Student: The target is immunity protein 35 of a Saccharothrix polymorphic toxin system: MTATLADEVPEPGGSTSFAEAEFEALIQGILKEDPPRLFAIVEEYGEREDAHVGAWGLAFSDHAEVITTEGTLRVGTQSADSALRFFKAPNITPRVVWADGLDDTWSGVTR

The starting binder is this nanobody: QVQLQESGGGLVQAGGSLRLSCAASGNILIGFVSGWYRQAPGKEREFVAAIGASGRPNYADSVKGRFTISRDNAKNTVYLQMNSLKPEDTAVYYCASPGLGYWGQGTQVTVSS

How does it sit?

Tutor: Numbering sequentially along each chain, F32 in CDR1 nestles among target T68, L73, V75, F86 and F87. In CDR2, S54 hydrogen-bonds to target E43 and Y45, and R56 forms a salt bridge with target D50. Framework Y37 and F47 cover target P90, while L100 in CDR3 rests against target R85 and F86. All structures and outcomes here come from computation rather than measurement.

Student: What about P98G+G101T in CDR3? P98 grazes target K88 and A89; G101 has no steady partner.

Tutor: This candidate far outperforms the start in silico and becomes the incumbent, the base for further substitutions. Both new residues brush target R85 and F86. Binder L100 leaves F86, but G99 gains a backbone-to-backbone hydrogen bond with it. Removing proline may free the loop to pair, though neither substitution is isolated.

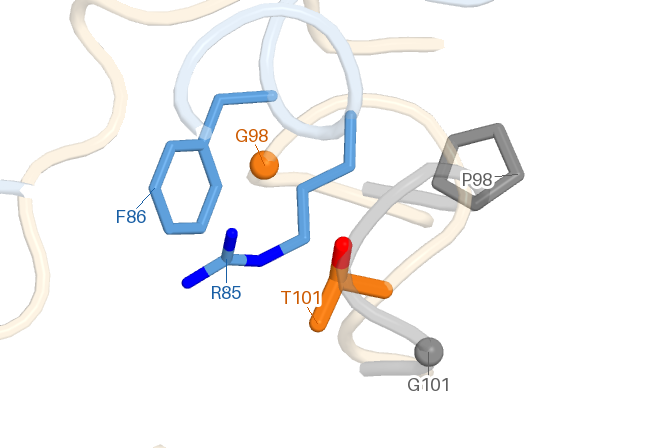
P98G+G101T by target R85 and F86, with old residues gray, new ones orange and the target blue. In every panel, a dashed line is a polar contact in that particular model; the text counts only contacts that most of the models share.

Student: And S54L? The serine bonds to target E43 and Y45 and touches H52.

Tutor: It underperforms in silico, so serine stays. Leucine meets target H52, T69 and E70, but that packing apparently cannot replace the hydroxyl's hydrogen bonds.

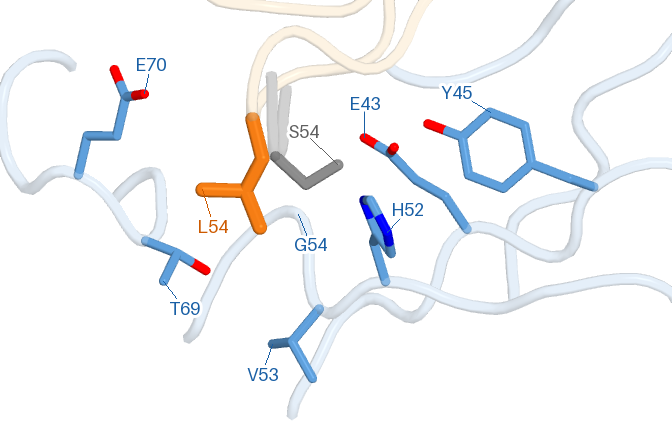
S54L among target E43, Y45, H52 and T69.

Student: How about A53V+L100R? A53 lies against target G54, T68 and F87, its backbone bonded to E43; L100 now skims target R85 and K88.

Tutor: The pair underperforms badly in silico. Valine keeps alanine's contacts and presses on target E43, arginine finds no steady partner, and binder N58 loses packing against target N91. Crowding or repulsion between positive charges could be responsible.

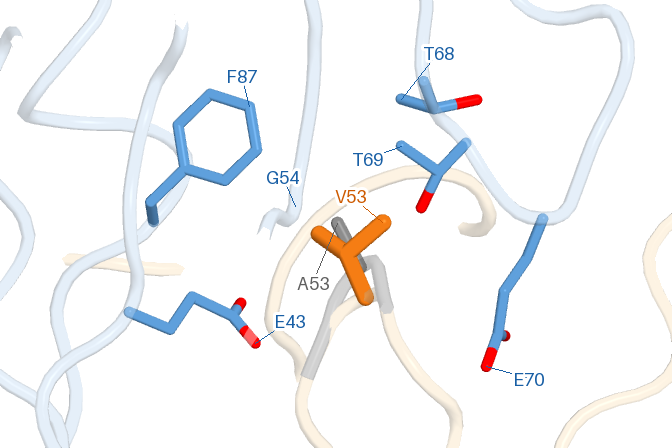
A53V beside target E43, G54, T68 and F87.

Student: What of G99F, where the backbone pairs with target F86?

Tutor: In silico it greatly underperforms the incumbent, and no reliable pose emerges. The pairing may need glycine's small size or unusual backbone angles.

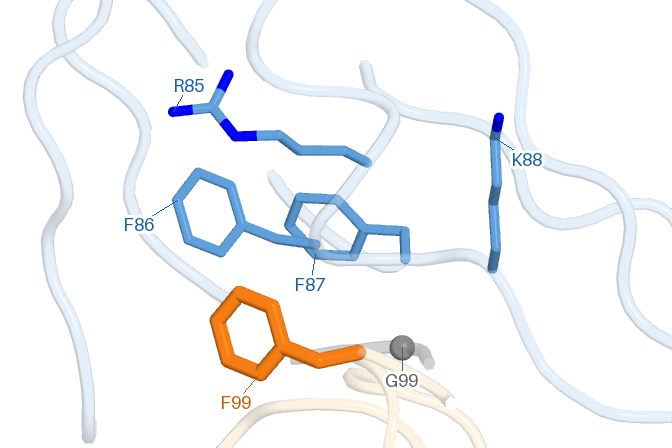
G99F near target R85, F86, F87 and K88.

Student: Binder G52 lightly touches target E43, Y45 and I92. What does G52S do?

Tutor: That candidate underperforms in silico. Serine hydrogen-bonds to target E43 and Y45 and packs against the latter, so the contacts alone don't explain the loss.

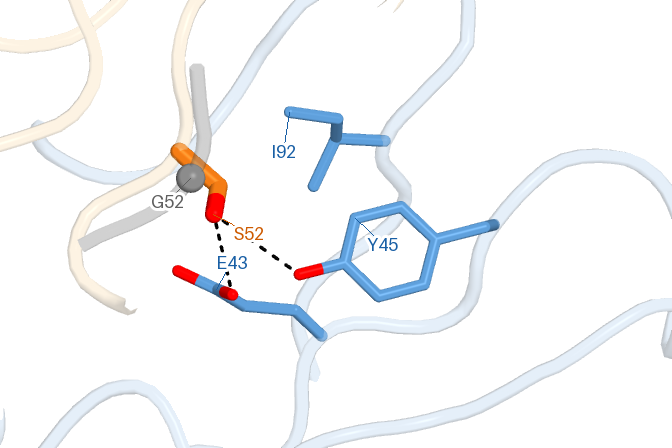
G52S with target E43, Y45 and I92.

Student: And G31A, where glycine grazes target T68 and L73?

Tutor: It outperforms the incumbent in silico and is carried forward. Alanine settles against target L73, although binder N58 loses its hydrogen bond to target N91. The methyl probably extends the hydrophobic contact beside binder F32.

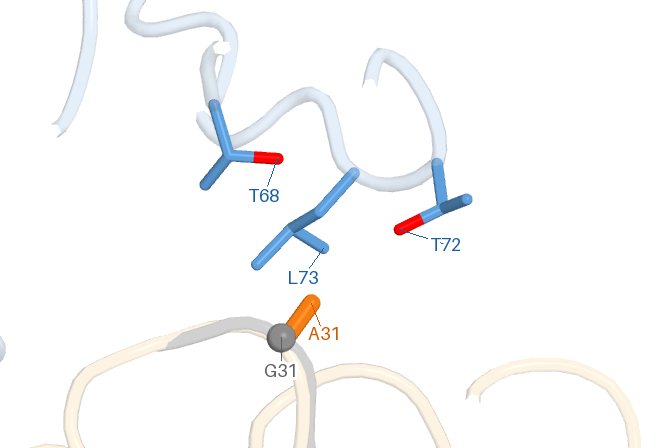
G31A beside target T68, T72 and L73.

Student: Binder I28 also leans on target L73. How does I28W fare?

Tutor: It underperforms in silico by a wide margin. Tryptophan makes no lasting contact, and binder V33 loses target I92. The ring may be too large to settle here.

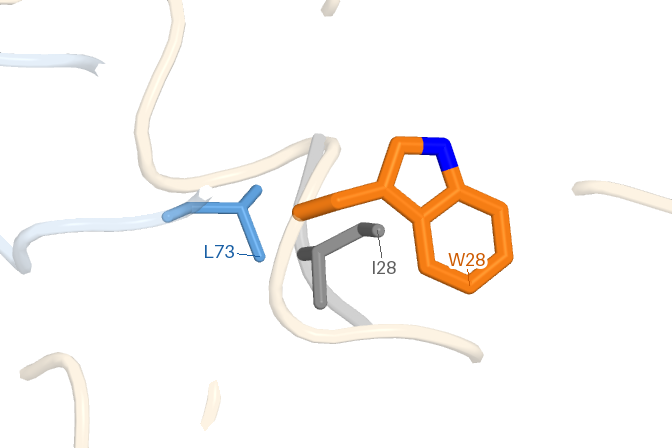
I28W near target L73.

Student: What about I28L+S34T? That changes the same isoleucine and a serine without steady target contact.

Tutor: Together they outperform the incumbent in silico and both are kept. L28 rests on target G71 instead of L73, T34 still has no partner, and binder V33 loses target I92. Leucine may fit better or threonine may support the loop; their effects aren't separated.

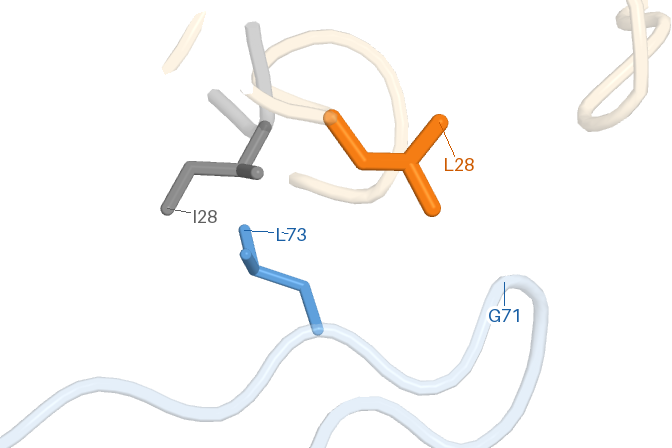
I28L with target G71 and L73.

Student: And L28F+L100Q, with those leucines respectively against target G71 and skimming R85 and K88?

Tutor: This combination underperforms in silico. F28 shifts to target L73, while Q100 only brushes target R85, K88, A89 and P90. Losing the G71 contact may matter, but either substitution could be responsible.

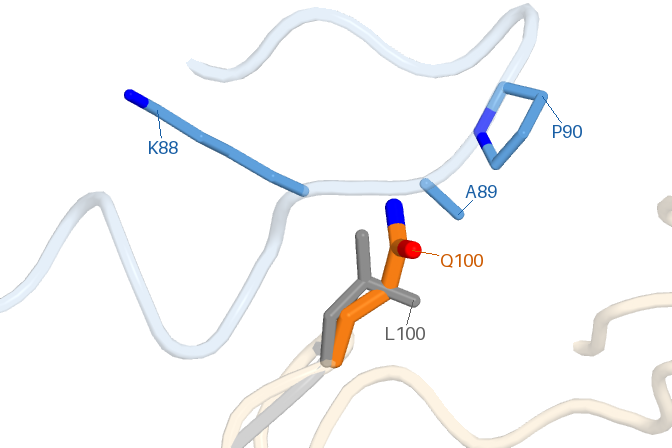
L100Q near target K88, A89 and P90.

Student: F32G+S54N changes the ring lying between target L73 and F87, and the serine bonded to E43 and Y45. What happens?

Tutor: It underperforms severely in silico, without a dependable pose. Removing the ring plausibly leaves the hydrophobic patch uncovered, and asparagine may not reproduce serine's geometry.

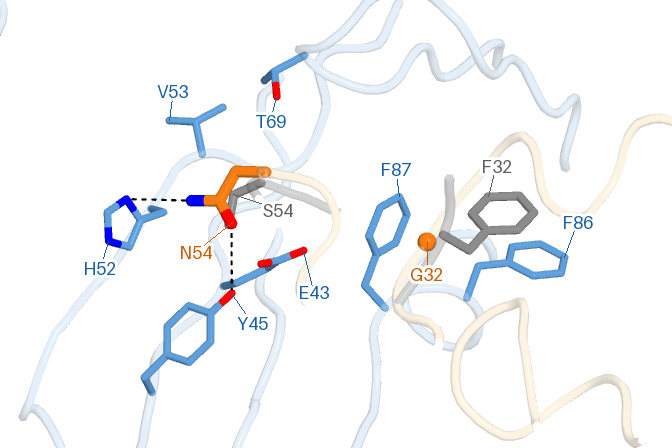
F32G+S54N with target E43, Y45, F86 and F87.

Student: What about S54F+G98L, changing that serine and the glycine that brushes target R85 and F86?

Tutor: In silico, the candidate underperforms heavily and cannot be placed with confidence. Both substitutions put bulk where small residues sit, so either might obstruct the fit.

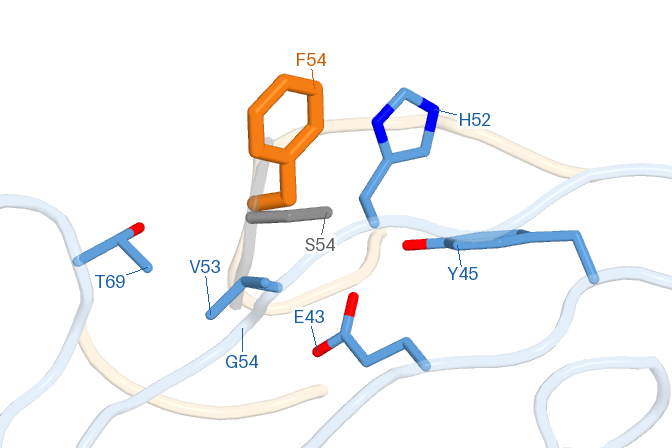
S54F among target E43, Y45, H52 and T69.

Student: And R56K+G99E? R56 pairs with target D50 and lies along Y45 and H52; G99 bonds to target F86.

Tutor: It greatly underperforms in silico, leaving the pose uncertain. Given G99F, losing glycine could be enough, though lysine may contribute.

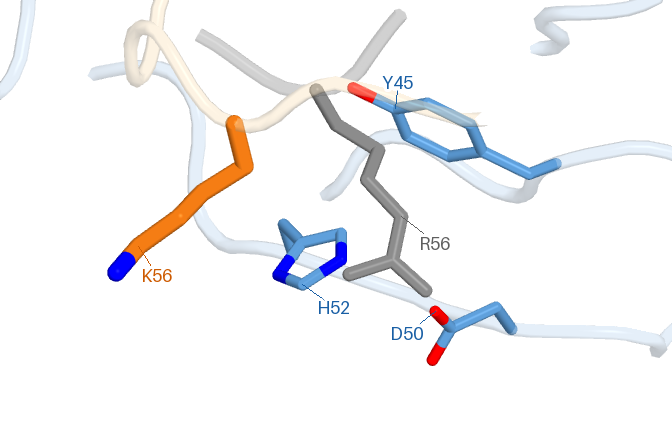
R56K beside target Y45, D50 and H52.

Student: How does S54E do, at the serine contacting target E43, Y45 and H52?

Tutor: Glutamate underperforms sharply in silico. It retains the Y45 bond and H52 contact, and binder V33 gains target I92, but its negative charge sits near target E43. Repulsion likely replaces a useful hydrogen bond.

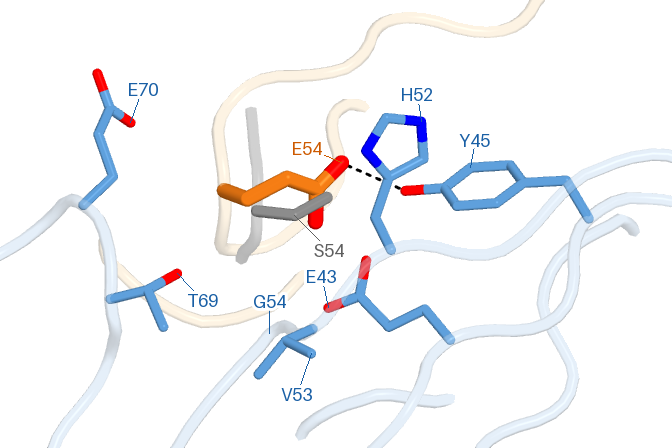
S54E among target E43, Y45 and H52.

Student: What of R56K+G99N, again changing the partners of target D50 and F86?

Tutor: This pair also far underperforms in silico, with no trustworthy pose. Aromatic, acidic and neutral polar replacements at binder position 99 all accompany large losses, suggesting that glycine itself matters.

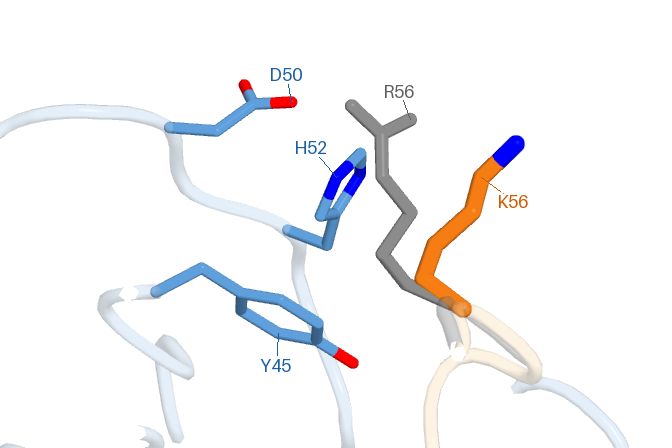
R56K with target Y45, D50 and H52.

Student: And F32K+P57Y? F32 occupies the target patch around V75 and F86; P57 has no steady contact.

Tutor: The candidate underperforms drastically in silico, and its placement is unresolved. Burying lysine's charge among hydrophobic residues is probably costly, though losing proline could also disturb CDR2.

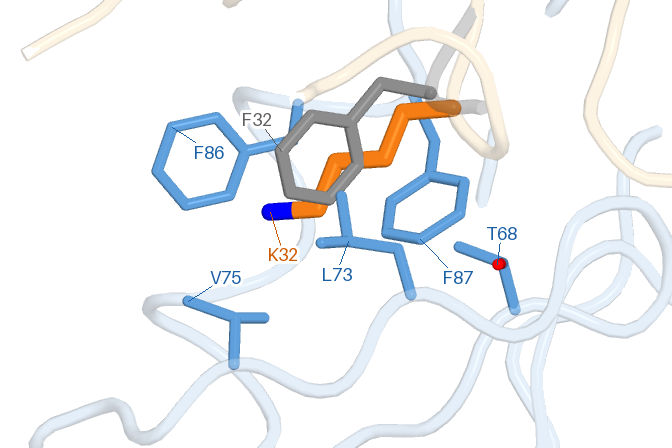
F32K overlaid on the earlier pose, with target T68, L73, V75, F86 and F87.

Student: What about R56K+G98K, at the salt bridge to target D50 and the light contact with R85 and F86?

Tutor: In silico it underperforms by a long way. K56 keeps target Y45 and H52, adding a backbone hydrogen bond to Y45, but loses the salt bridge. K98 packs against target R85 and F86 and pairs backbones with K88, yet brings like charge near R85. Despite extra packing elsewhere, binder V33 loses a backbone bond to target F86, and S54 loses its Y45 bond and H52 contact. Repulsion and lost bonds probably outweigh the gains.

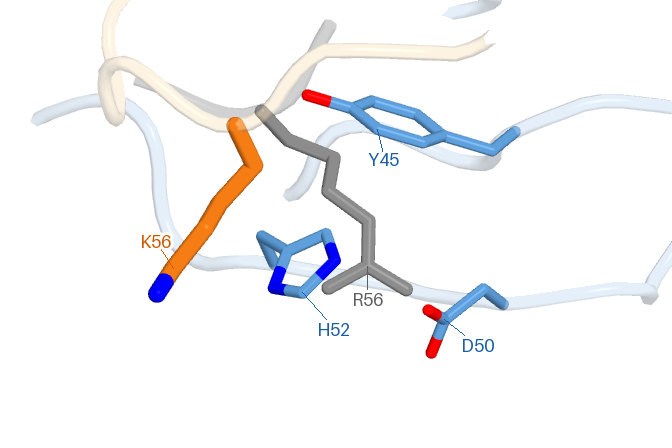
R56K near target Y45, D50 and H52.

Student: And G98Y+Y102F? G98 grazes target R85 and F86, and Y102 just reaches F86.

Tutor: They strongly underperform in silico. Y98 only skims target R85 and F102 has no stable contact, although binder L29 gains target L73. Tyrosine may distort a loop that favors glycine, but its effect isn't isolated.

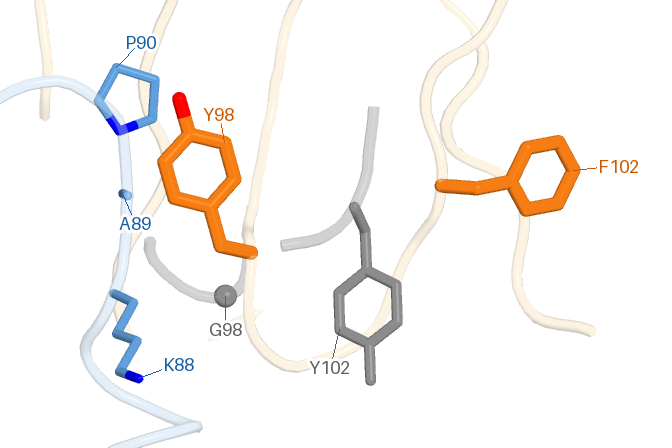
G98Y+Y102F with target K88, A89 and P90.

Student: How about F32L+Y102N, changing that same tyrosine and the ring contacting target T68, L73, V75, F86 and F87?

Tutor: It underperforms the incumbent steeply in silico. Leucine reaches only T68 and L73, and N102 has no steady partner. Binder V33 and F47 gain packing, but V33 loses its bond to target F86, and S54 its bonds to E43 and Y45. Leucine may be too small to span the patch.

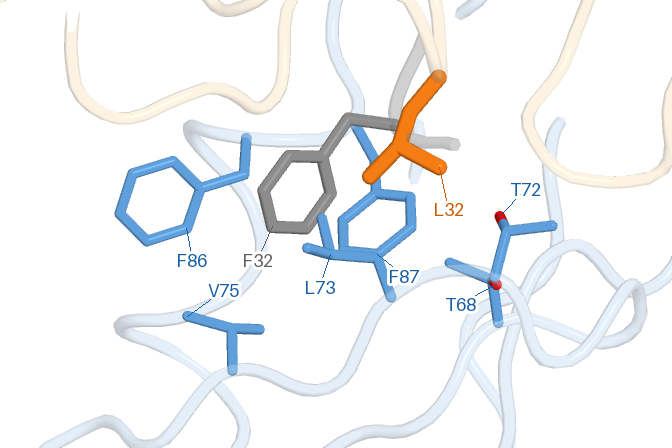
F32L among target T68, L73, V75, F86 and F87.

Student: What does G52A do, at the glycine skimming target E43, Y45 and I92?

Tutor: Alanine underperforms in silico. It rests against target Y45, which binder N58 loses, while V33 gains target I92 and S54 a backbone bond to target E43. Since serine also loses here, even a small side chain may disturb CDR2's seating.

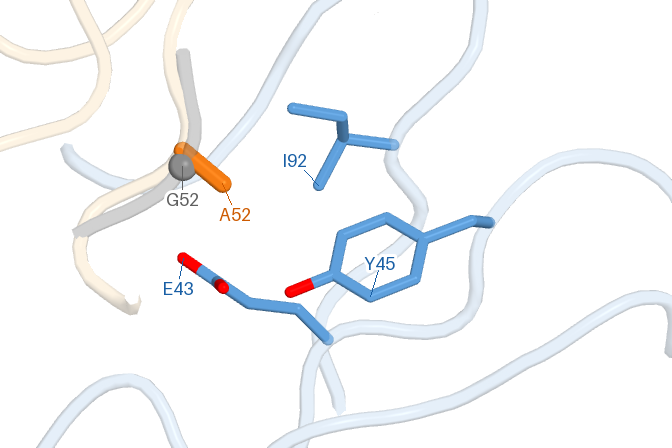
G52A beside target E43, Y45 and I92.

Student: Which design comes out best overall?

Tutor: The one carrying I28L+G31A+S34T+P98G+G101T: QVQLQESGGGLVQAGGSLRLSCAASGNLLIAFVTGWYRQAPGKEREFVAAIGASGRPNYADSVKGRFTISRDNAKNTVYLQMNSLKPEDTAVYYCASGGLTYWGQGTQVTVSS

It far outperforms the start in silico, with moderate confidence in its predicted interface.

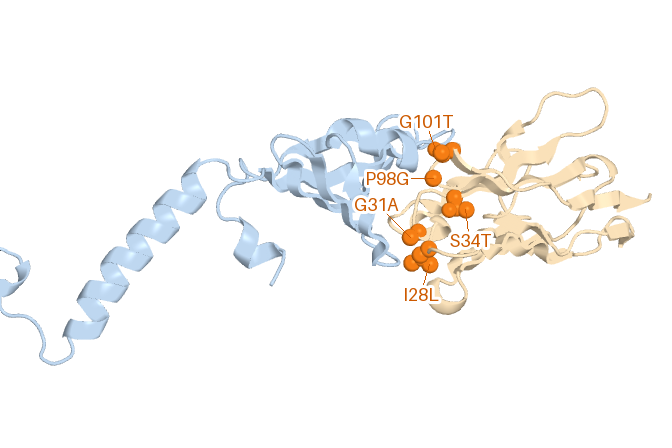
The final complex, target pale blue and binder pale orange, with side chains changed from the start as orange spheres.

Student: So what does this target want from a binder?

Tutor: The predictions favor an aromatic F32 spanning target T68, L73, V75, F86 and F87, with a small A31 alongside and an aliphatic residue at binder position 28. In CDR2 they favor compact G52 and A53, an S54 hydroxyl for target E43 and Y45, and R56 opposite target D50. Binder V33 and G99 pair backbones with target F86, apparently helped by glycine at 98, while the framework covers target P90 and pairs R71 with target E70. The preferences at binder positions 32, 53, 56 and 98 rest on combined substitutions, so they are less certain. The predictions disfavor bulk at binder positions 54, 98 and 99, tryptophan at 28, charge in the hydrophobic patch, and like charges beside target E43 or R85.